# Fitting a nanobody to a DUF6894 family protein

An arginine stands out in an otherwise acidic loop of the target, a DUF6894 family protein from Lichenihabitans sp. Uapishka_5. The nanobody meets this arginine with CDR2, while CDR3 reaches toward a nearby strand and helix. All structures and binding changes here are computed, not measured.

Target sequence: MPFLFIHLRDSEYCARDEGAEFDTPEAALAFGVKGAVALASEEIGKGHQGTAIVVNIEQEDGTRLLTSAVAVSVSPLMAVESYDIILQ

Starting nanobody: EVQLQESGGGLVQAGGSLRLSCAASGRTSSVDIMGWFRQAPGKEREFVAEIFLKRGRTYYADSVKGRFTISRDNAKNTVYLQMNSLKPEDTAVYYCAAKNRFARDYHYWGQGTQVTVSS

Here is the predicted structure of the unmutated complex.
């Protein structure tokens, strides 16, 4: 079982990780994506309109095996009843 | 909630040693990382050290590397900061902090303990 690191990053922040064993790099990525969703949710809860978190799966030497991203945005929409009716 | 209580601060001569303790209580099952920060008068709070509680991996600020050691006792929900070769510039209020594994910010903070290093 490979020993892998999950690094979460946005423009201001890069999370440290202590590493763990995973069945596959894809399993580590799935776990990291769950962590990125939680982090993004916390940032939106502070009132941010959006955030994007890059998830990198790396070996101890820094070799990048997989990467993904989680992006969350909150878009203000105008409440226009006729517009809503057209779309429905 | 998680509560953090620091202890072990005090006055110490330059070159001396001091050990800080931070006991965590409450809903500690979601705490993955504990750390130490410090704030000197007129300065911003700065990172000192952190430890991942499960596997024990540690990280240090460059200014304390080689002199300070963070450790944990998971049975007591406690982390320690062993401070050796203390310098007057280490004088600060030291804060214990705790967070979840992937969190950006530390969510829980202690009240702080004063460390004063006399020359």
């Amino acid at each position: 079982m490979p020993f892998l690191f999950i690094h979460l990053r946005d423009s201001e922040y890069c999370a440290r990780d202590e590493g763990a064993e995973f069945d596959t790099p894809e399993a580590a990525l799935a776990f990291g994506v769950k962590g990125a969703v939680a982090l993004a949710s916390e940032e939106i809860g502070k009132g941010h309109q959006g955030t994007a978190i890059v998830v990198n799966i790396e070996q101890e030497d820094g070799t990048r095996l997989l990467t993904s991203a989680v992006a969350v945005s909150v878009s203000p929409l105008m409440a226009v009843e006729s517009y809503d009716i057209i779309l429905q | 909630e998680v509560q953090l209580q620091e202890s072990g601060g005090g006055l110490v001569q330059a070159g001396g040693s001091l050990r800080l303790s931070c006991a965590a209580s409450g809903r500690t099952s979601s705490v993955d990382i504990m750390g130490w920060f410090r704030q000197a008068p007129g300065k911003e709070r700065e990172f000192v050290a952190e430890i991942f509680l499960k596997r024990g991996r540690t990280y240090y600020a460059d200014s304390v590397k080689g002199r300070f050691t963070i450790s944990r006792d998971n049975a007591k929900n406690t982390v320690y900061l062993q401070m050796n070769s203390l310098k007057p510039e280490d004088t600060a209020v030291y804060y214990c902090a705790a967070k979840n594994r992937f969190a950006r910010d530390y969510h829980y903070w202690g009240q702080g303990t004063q460390v004063t290093v006399s020359s």

Numbering is sequential along each chain, and residues are the nanobody's unless marked as the target's.

## Trial 1

In CDR3, F102 rests on target I6, L8, F31 and G35, while A103 grazes target Y13. What do F102W and A103F do?

Prediction: Computed binding goes up, and this becomes the running best. W102 keeps those partners, and F103 reaches target helix residues A38, L39 and E42. The larger rings probably bury more nonpolar surface, though their separate contributions are unknown.

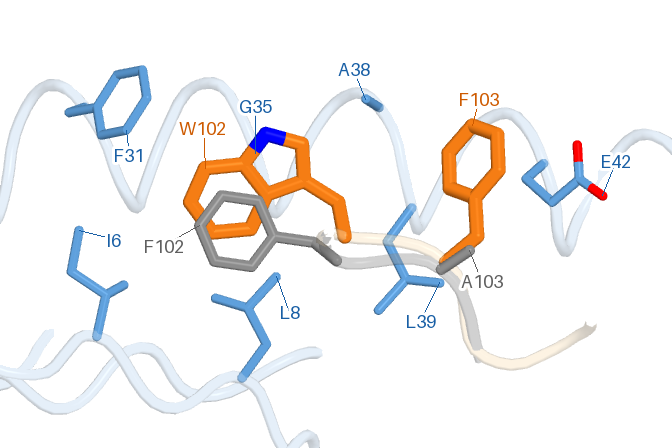
F102W and A103F, with old side chains gray, new ones orange, and target residues including F31 and L39 blue. Throughout, dashed lines are the polar contacts of just the one model drawn; some don't hold up in repeat predictions, and the text doesn't count them.

## Trial 2

F52 in CDR2 lies against target R16, D17 and E18, and R101 in CDR3 forms a salt bridge with target D17. How do F52Y and R101M fare?

Prediction: The predicted effect is strongly negative. No reliable pose emerges. Methionine cannot form the salt bridge, which may contribute.

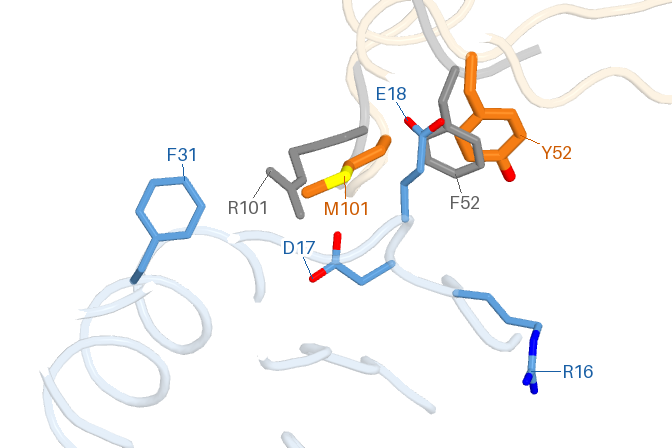
F52Y and R101M beside target R16, D17, E18 and F31.

## Trial 3

Y59 in CDR2 touches target R16, while R104 in CDR3 pairs with target D10 and E43 and touches target Y13. What follows from Y59I and R104K?

Prediction: Computed binding goes down. K104 keeps both salt bridges, but positions 50, 52 and 59 all lose contact with target R16, suggesting that tyrosine helps hold that arginine in place.

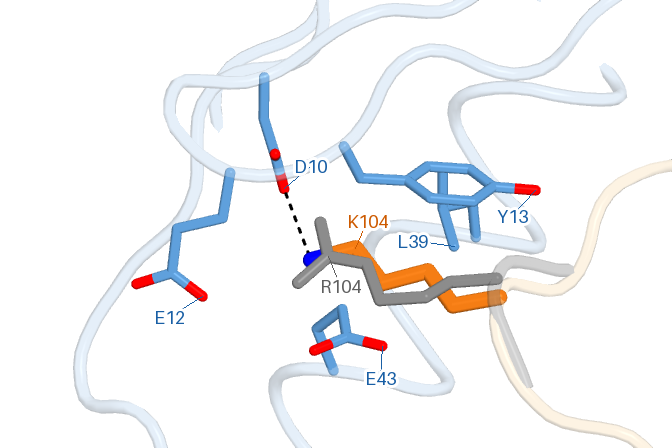
R104K beside target D10, Y13 and E43.

## Trial 4

K54 in CDR2 only brushes target E18, and Y59 leans on target R16. What about K54Y with Y59Q?

Prediction: The pair is expected to hurt badly. The model cannot place the nanobody confidently, so the cause is unclear, although Y59 is again missing.

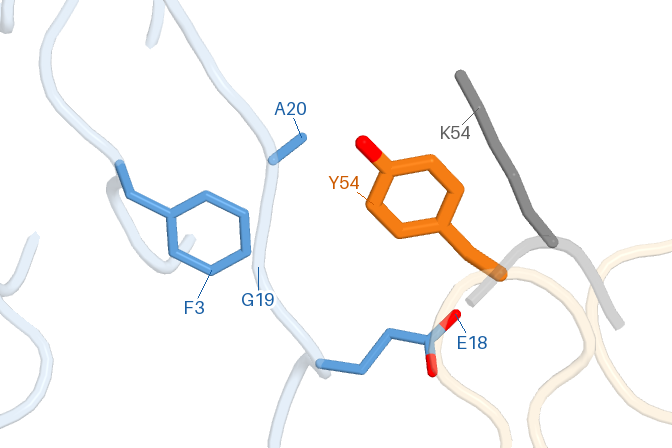
K54Y near target F3, E18, G19 and A20.

## Trial 5

F52 covers target R16 through E18, and R104 meets target D10, Y13 and E43. What happens with F52Y and R104Y?

Prediction: This is a poorer predicted binder. Y52 adds a hydrogen bond to the backbone of target R16. Y104 trades the salt bridges for hydrogen bonds to target D10 and broader packing, while G56 loses a backbone bond to target E18. These mixed changes do not explain the decline.

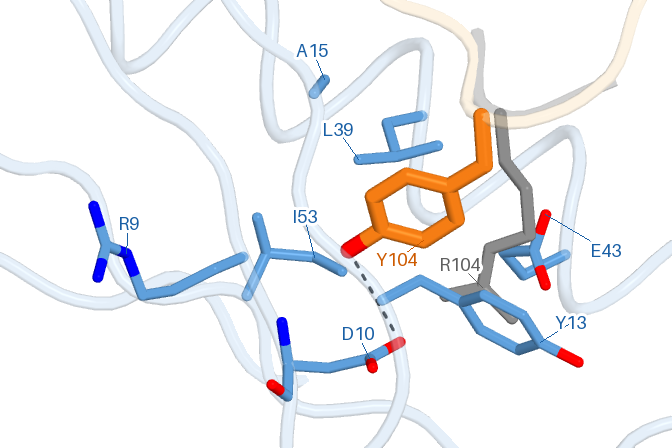
R104Y among target D10, Y13, L39 and E43.

## Trial 6

W102 sits on target I6, L8, F31 and G35, while D105 in CDR3 pairs with target K46 near the like-charged target E43. How do W102A and D105E fare?

Prediction: Computed binding goes down sharply. There is no dependable pose, but alanine probably leaves the hydrophobic patch uncovered.

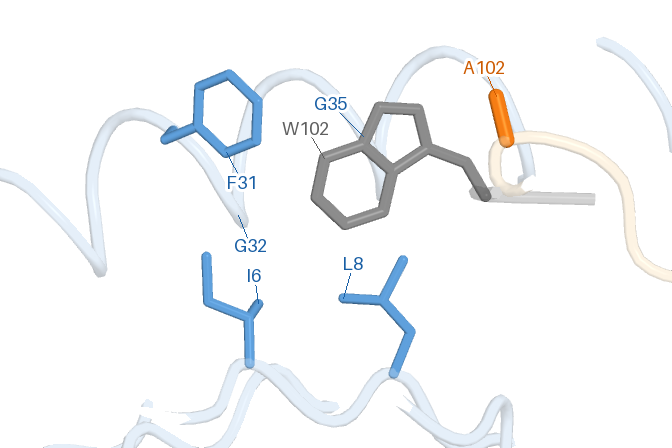
W102A against target I6, L8, F31 and G35.

## Trial 7

F52 lies along target R16 through E18, and R55 in CDR2 touches target F3 and makes a backbone hydrogen bond with target E18. What do F52L and R55F do?

Prediction: They are predicted to be very harmful. The complex is too uncertain to read, and either replacement could disturb the fit against the target loop.

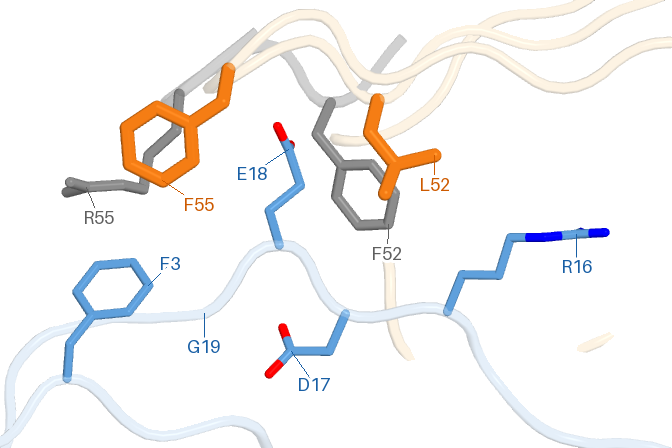
F52L and R55F beside target F3, R16, D17 and E18.

## Trial 8

E50 in CDR2 and R101 form salt bridges with target R16 and D17, respectively. What comes of E50G and R101L?

Prediction: The result is a much poorer predicted binder. No clear pose forms, plausibly because both charge pairs with the loop disappear at once.

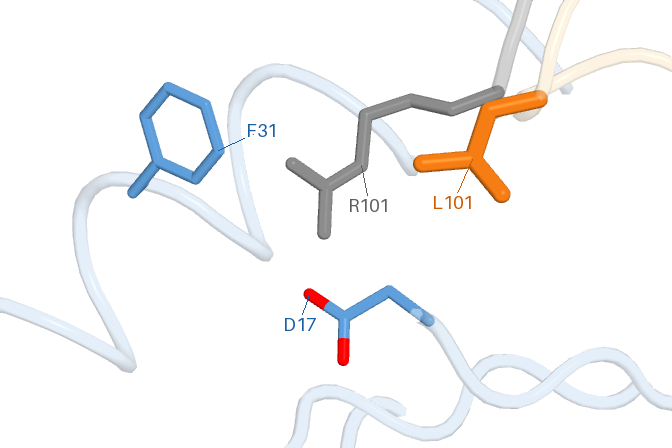
R101L near target D17 and F31.

## Trial 9

R57 in CDR2 touches target F5 and E18 and pairs with target E60, while R104 meets target D10, Y13 and E43. What about R57S with R104F?

Prediction: The pair is expected to help, and both replacements join the running best. S57 hydrogen-bonds to target E18, although G56 loses its bond there. F104 spreads over target R9, D10, Y13, C14, A15 and L39. Together, these contacts apparently outweigh the lost salt bridges.

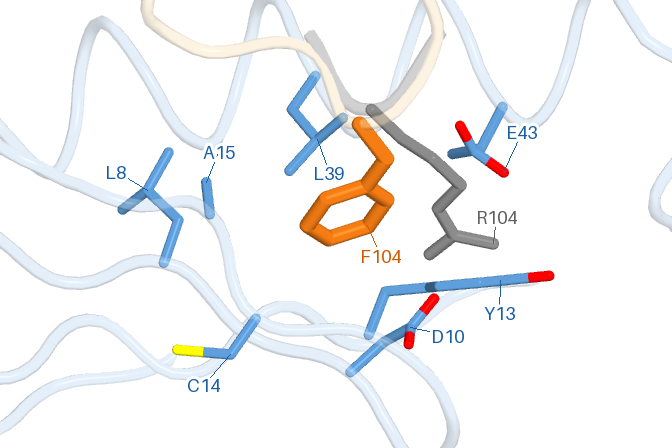
R104F among target D10, Y13, C14, A15 and L39.

## Trial 10

K54 skims target E18, and H107 in CDR3 hydrogen-bonds to target E42. What follows from K54R and H107D?

Prediction: They are predicted to be harmless but bring no clear gain, so the running best stands. R54 makes only glancing contact, and D107 puts a negative charge near target E42. Both positions may be peripheral.

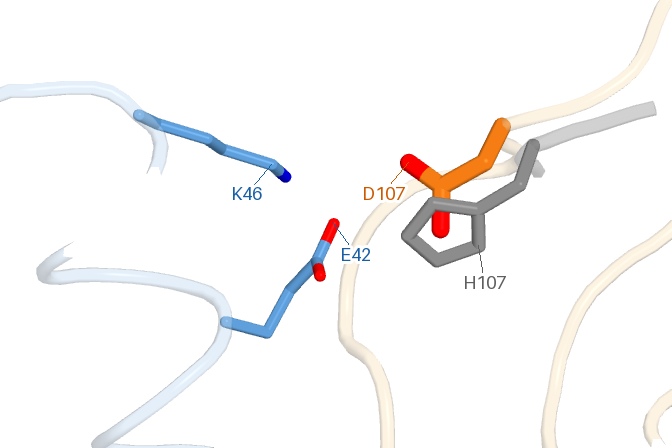
H107D near target E42 and K46.

## Trial 11

E50 pairs with target R16, and R55 lies against target F3 and E18. How do the shorter side chains of E50D and R55N fare?

Prediction: Computed binding goes down steeply. D50 keeps the salt bridge and N55 hydrogen-bonds to target E18, but contact with target F3 disappears and S57 releases target E18. Side-chain reach may matter for seating CDR2.

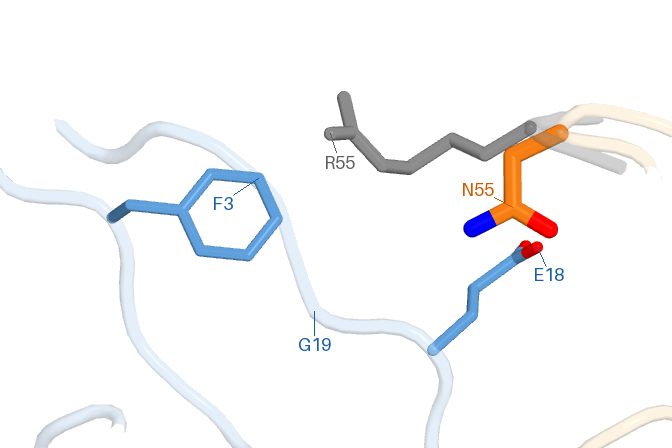
R55N beside target F3, E18 and G19.

## Trial 12

E50 balances the charge of target R16, and F103 rests on target A38, L39 and E42. What do E50Y and F103Y do?

Prediction: The predicted effect is negative. Y103 keeps the helix contacts, but Y50 hardly reaches target R16, which also slips from F52 and Y59. Disruption around that arginine seems the likelier cause.

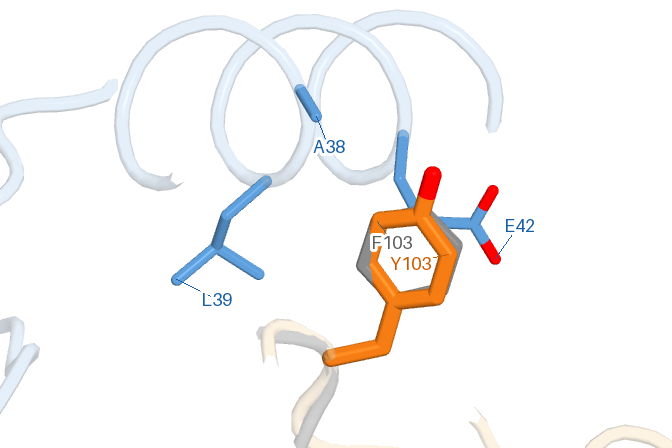
F103Y against target A38, L39 and E42.

## Trial 13

F52 contacts target R16 through E18, and D105 pairs with target K46 close to target E43. What happens with F52M and D105T?

Prediction: These replacements are expected to hurt greatly. With no trustworthy pose, the loss of a flat ring and the loss of a salt bridge both remain possible causes.

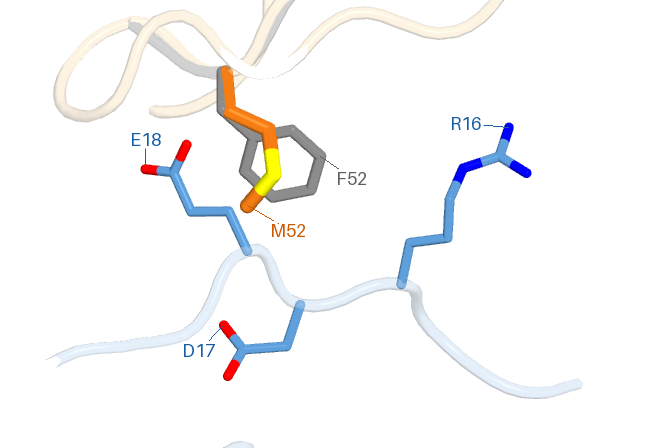
F52M, laid onto the earlier design's pose, beside target R16, D17 and E18.

## Trial 14

R55 touches target F3 and E18, while F104 covers the patch around target Y13 and L39. What comes of R55D and F104R?

Prediction: This is a far poorer predicted binder. Its placement is unresolved. Earlier designs accommodate R104, so repulsion between D55 and target E18 is a reasonable suspect.

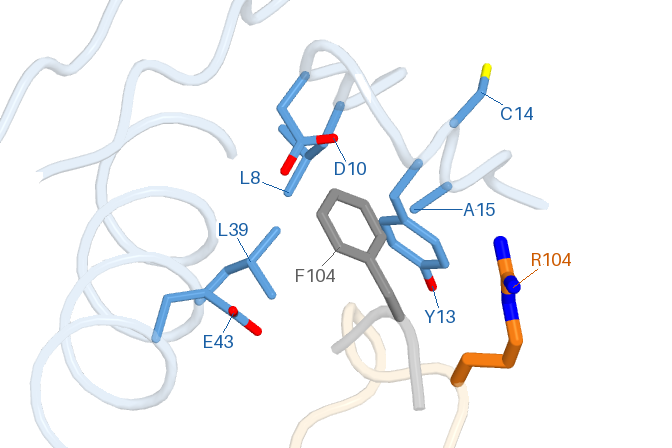
F104R among target D10, Y13, L39 and E43.

## Trial 15

S57 hydrogen-bonds to target E18, and F104 lies between the target loop and target L39. How do S57Y and F104L fare?

Prediction: The predicted effect is heavily negative. The model settles on no convincing arrangement. Tyrosine may fit poorly at 57, or leucine may cover less surface than the ring.

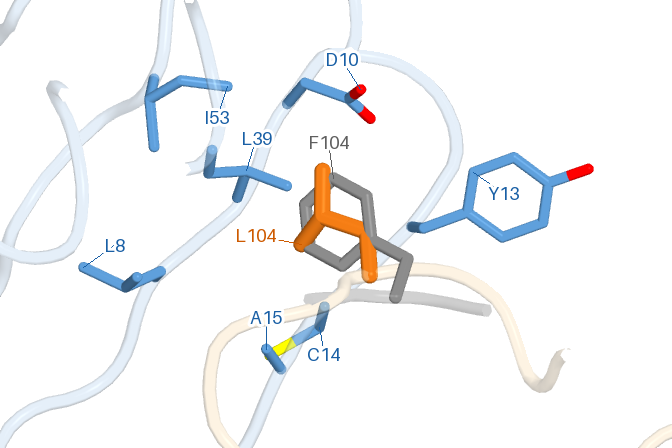
F104L among target L8, D10, Y13 and L39.

## Trial 16

E50 pairs with target R16, and F103 covers target A38, L39 and E42. What about E50G with F103D?

Prediction: The combination is predicted to be very harmful. G50 makes no lasting contact, D103 only grazes target A15 and L39, and H107 loses its hydrogen bond to target E42. Losing a salt bridge while placing an acid by a partly nonpolar, partly acidic helix probably weakens both ends of the interface.

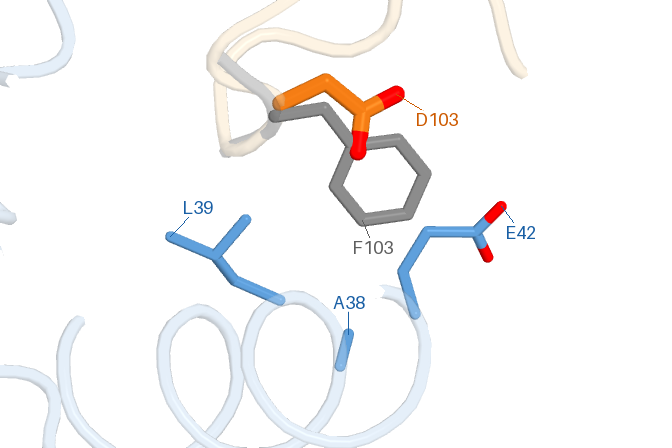
F103D near target A38, L39 and E42.

## What this target wants

The best design carries R57S, F102W, A103F and R104F. It is a far better predicted binder than the start, with moderate confidence in its modelled interface.

Final nanobody: EVQLQESGGGLVQAGGSLRLSCAASGRTSSVDIMGWFRQAPGKEREFVAEIFLKRGSTYYADSVKGRFTISRDNAKNTVYLQMNSLKPEDTAVYYCAAKNRWFFDYHYWGQGTQVTVSS

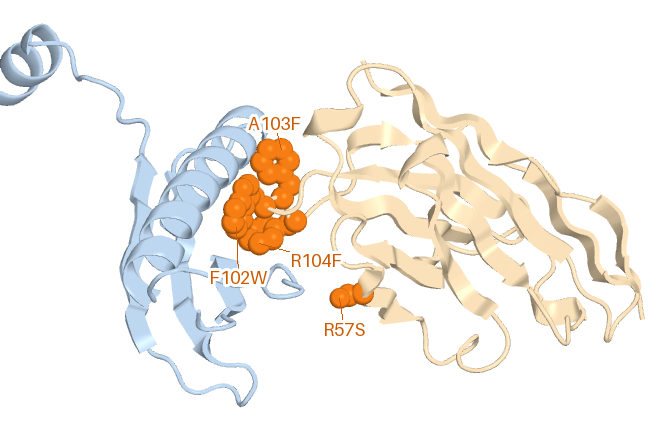
The final complex, with the target pale blue, the nanobody pale orange, and side chains that differ from the start as orange spheres.

Because replacements come in pairs, single-position preferences are inferences. The predictions favor three aromatic residues in CDR3: W102 on the hydrophobic patch around target F31, F103 on the helix, and F104 beside target Y13.

Along the target loop, they favor complementary charges, with E50 facing target R16 and R101 facing target D17. The rings of F52 and Y59 flank target R16, while long R55 and small, polar S57 hold target E18. Positions 54 and 107 appear to tolerate at least R54 and D107.

The predictions argue against breaking those two salt bridges, shrinking the aromatic side chains, or putting acids at 55 or 103, next to the target's glutamates.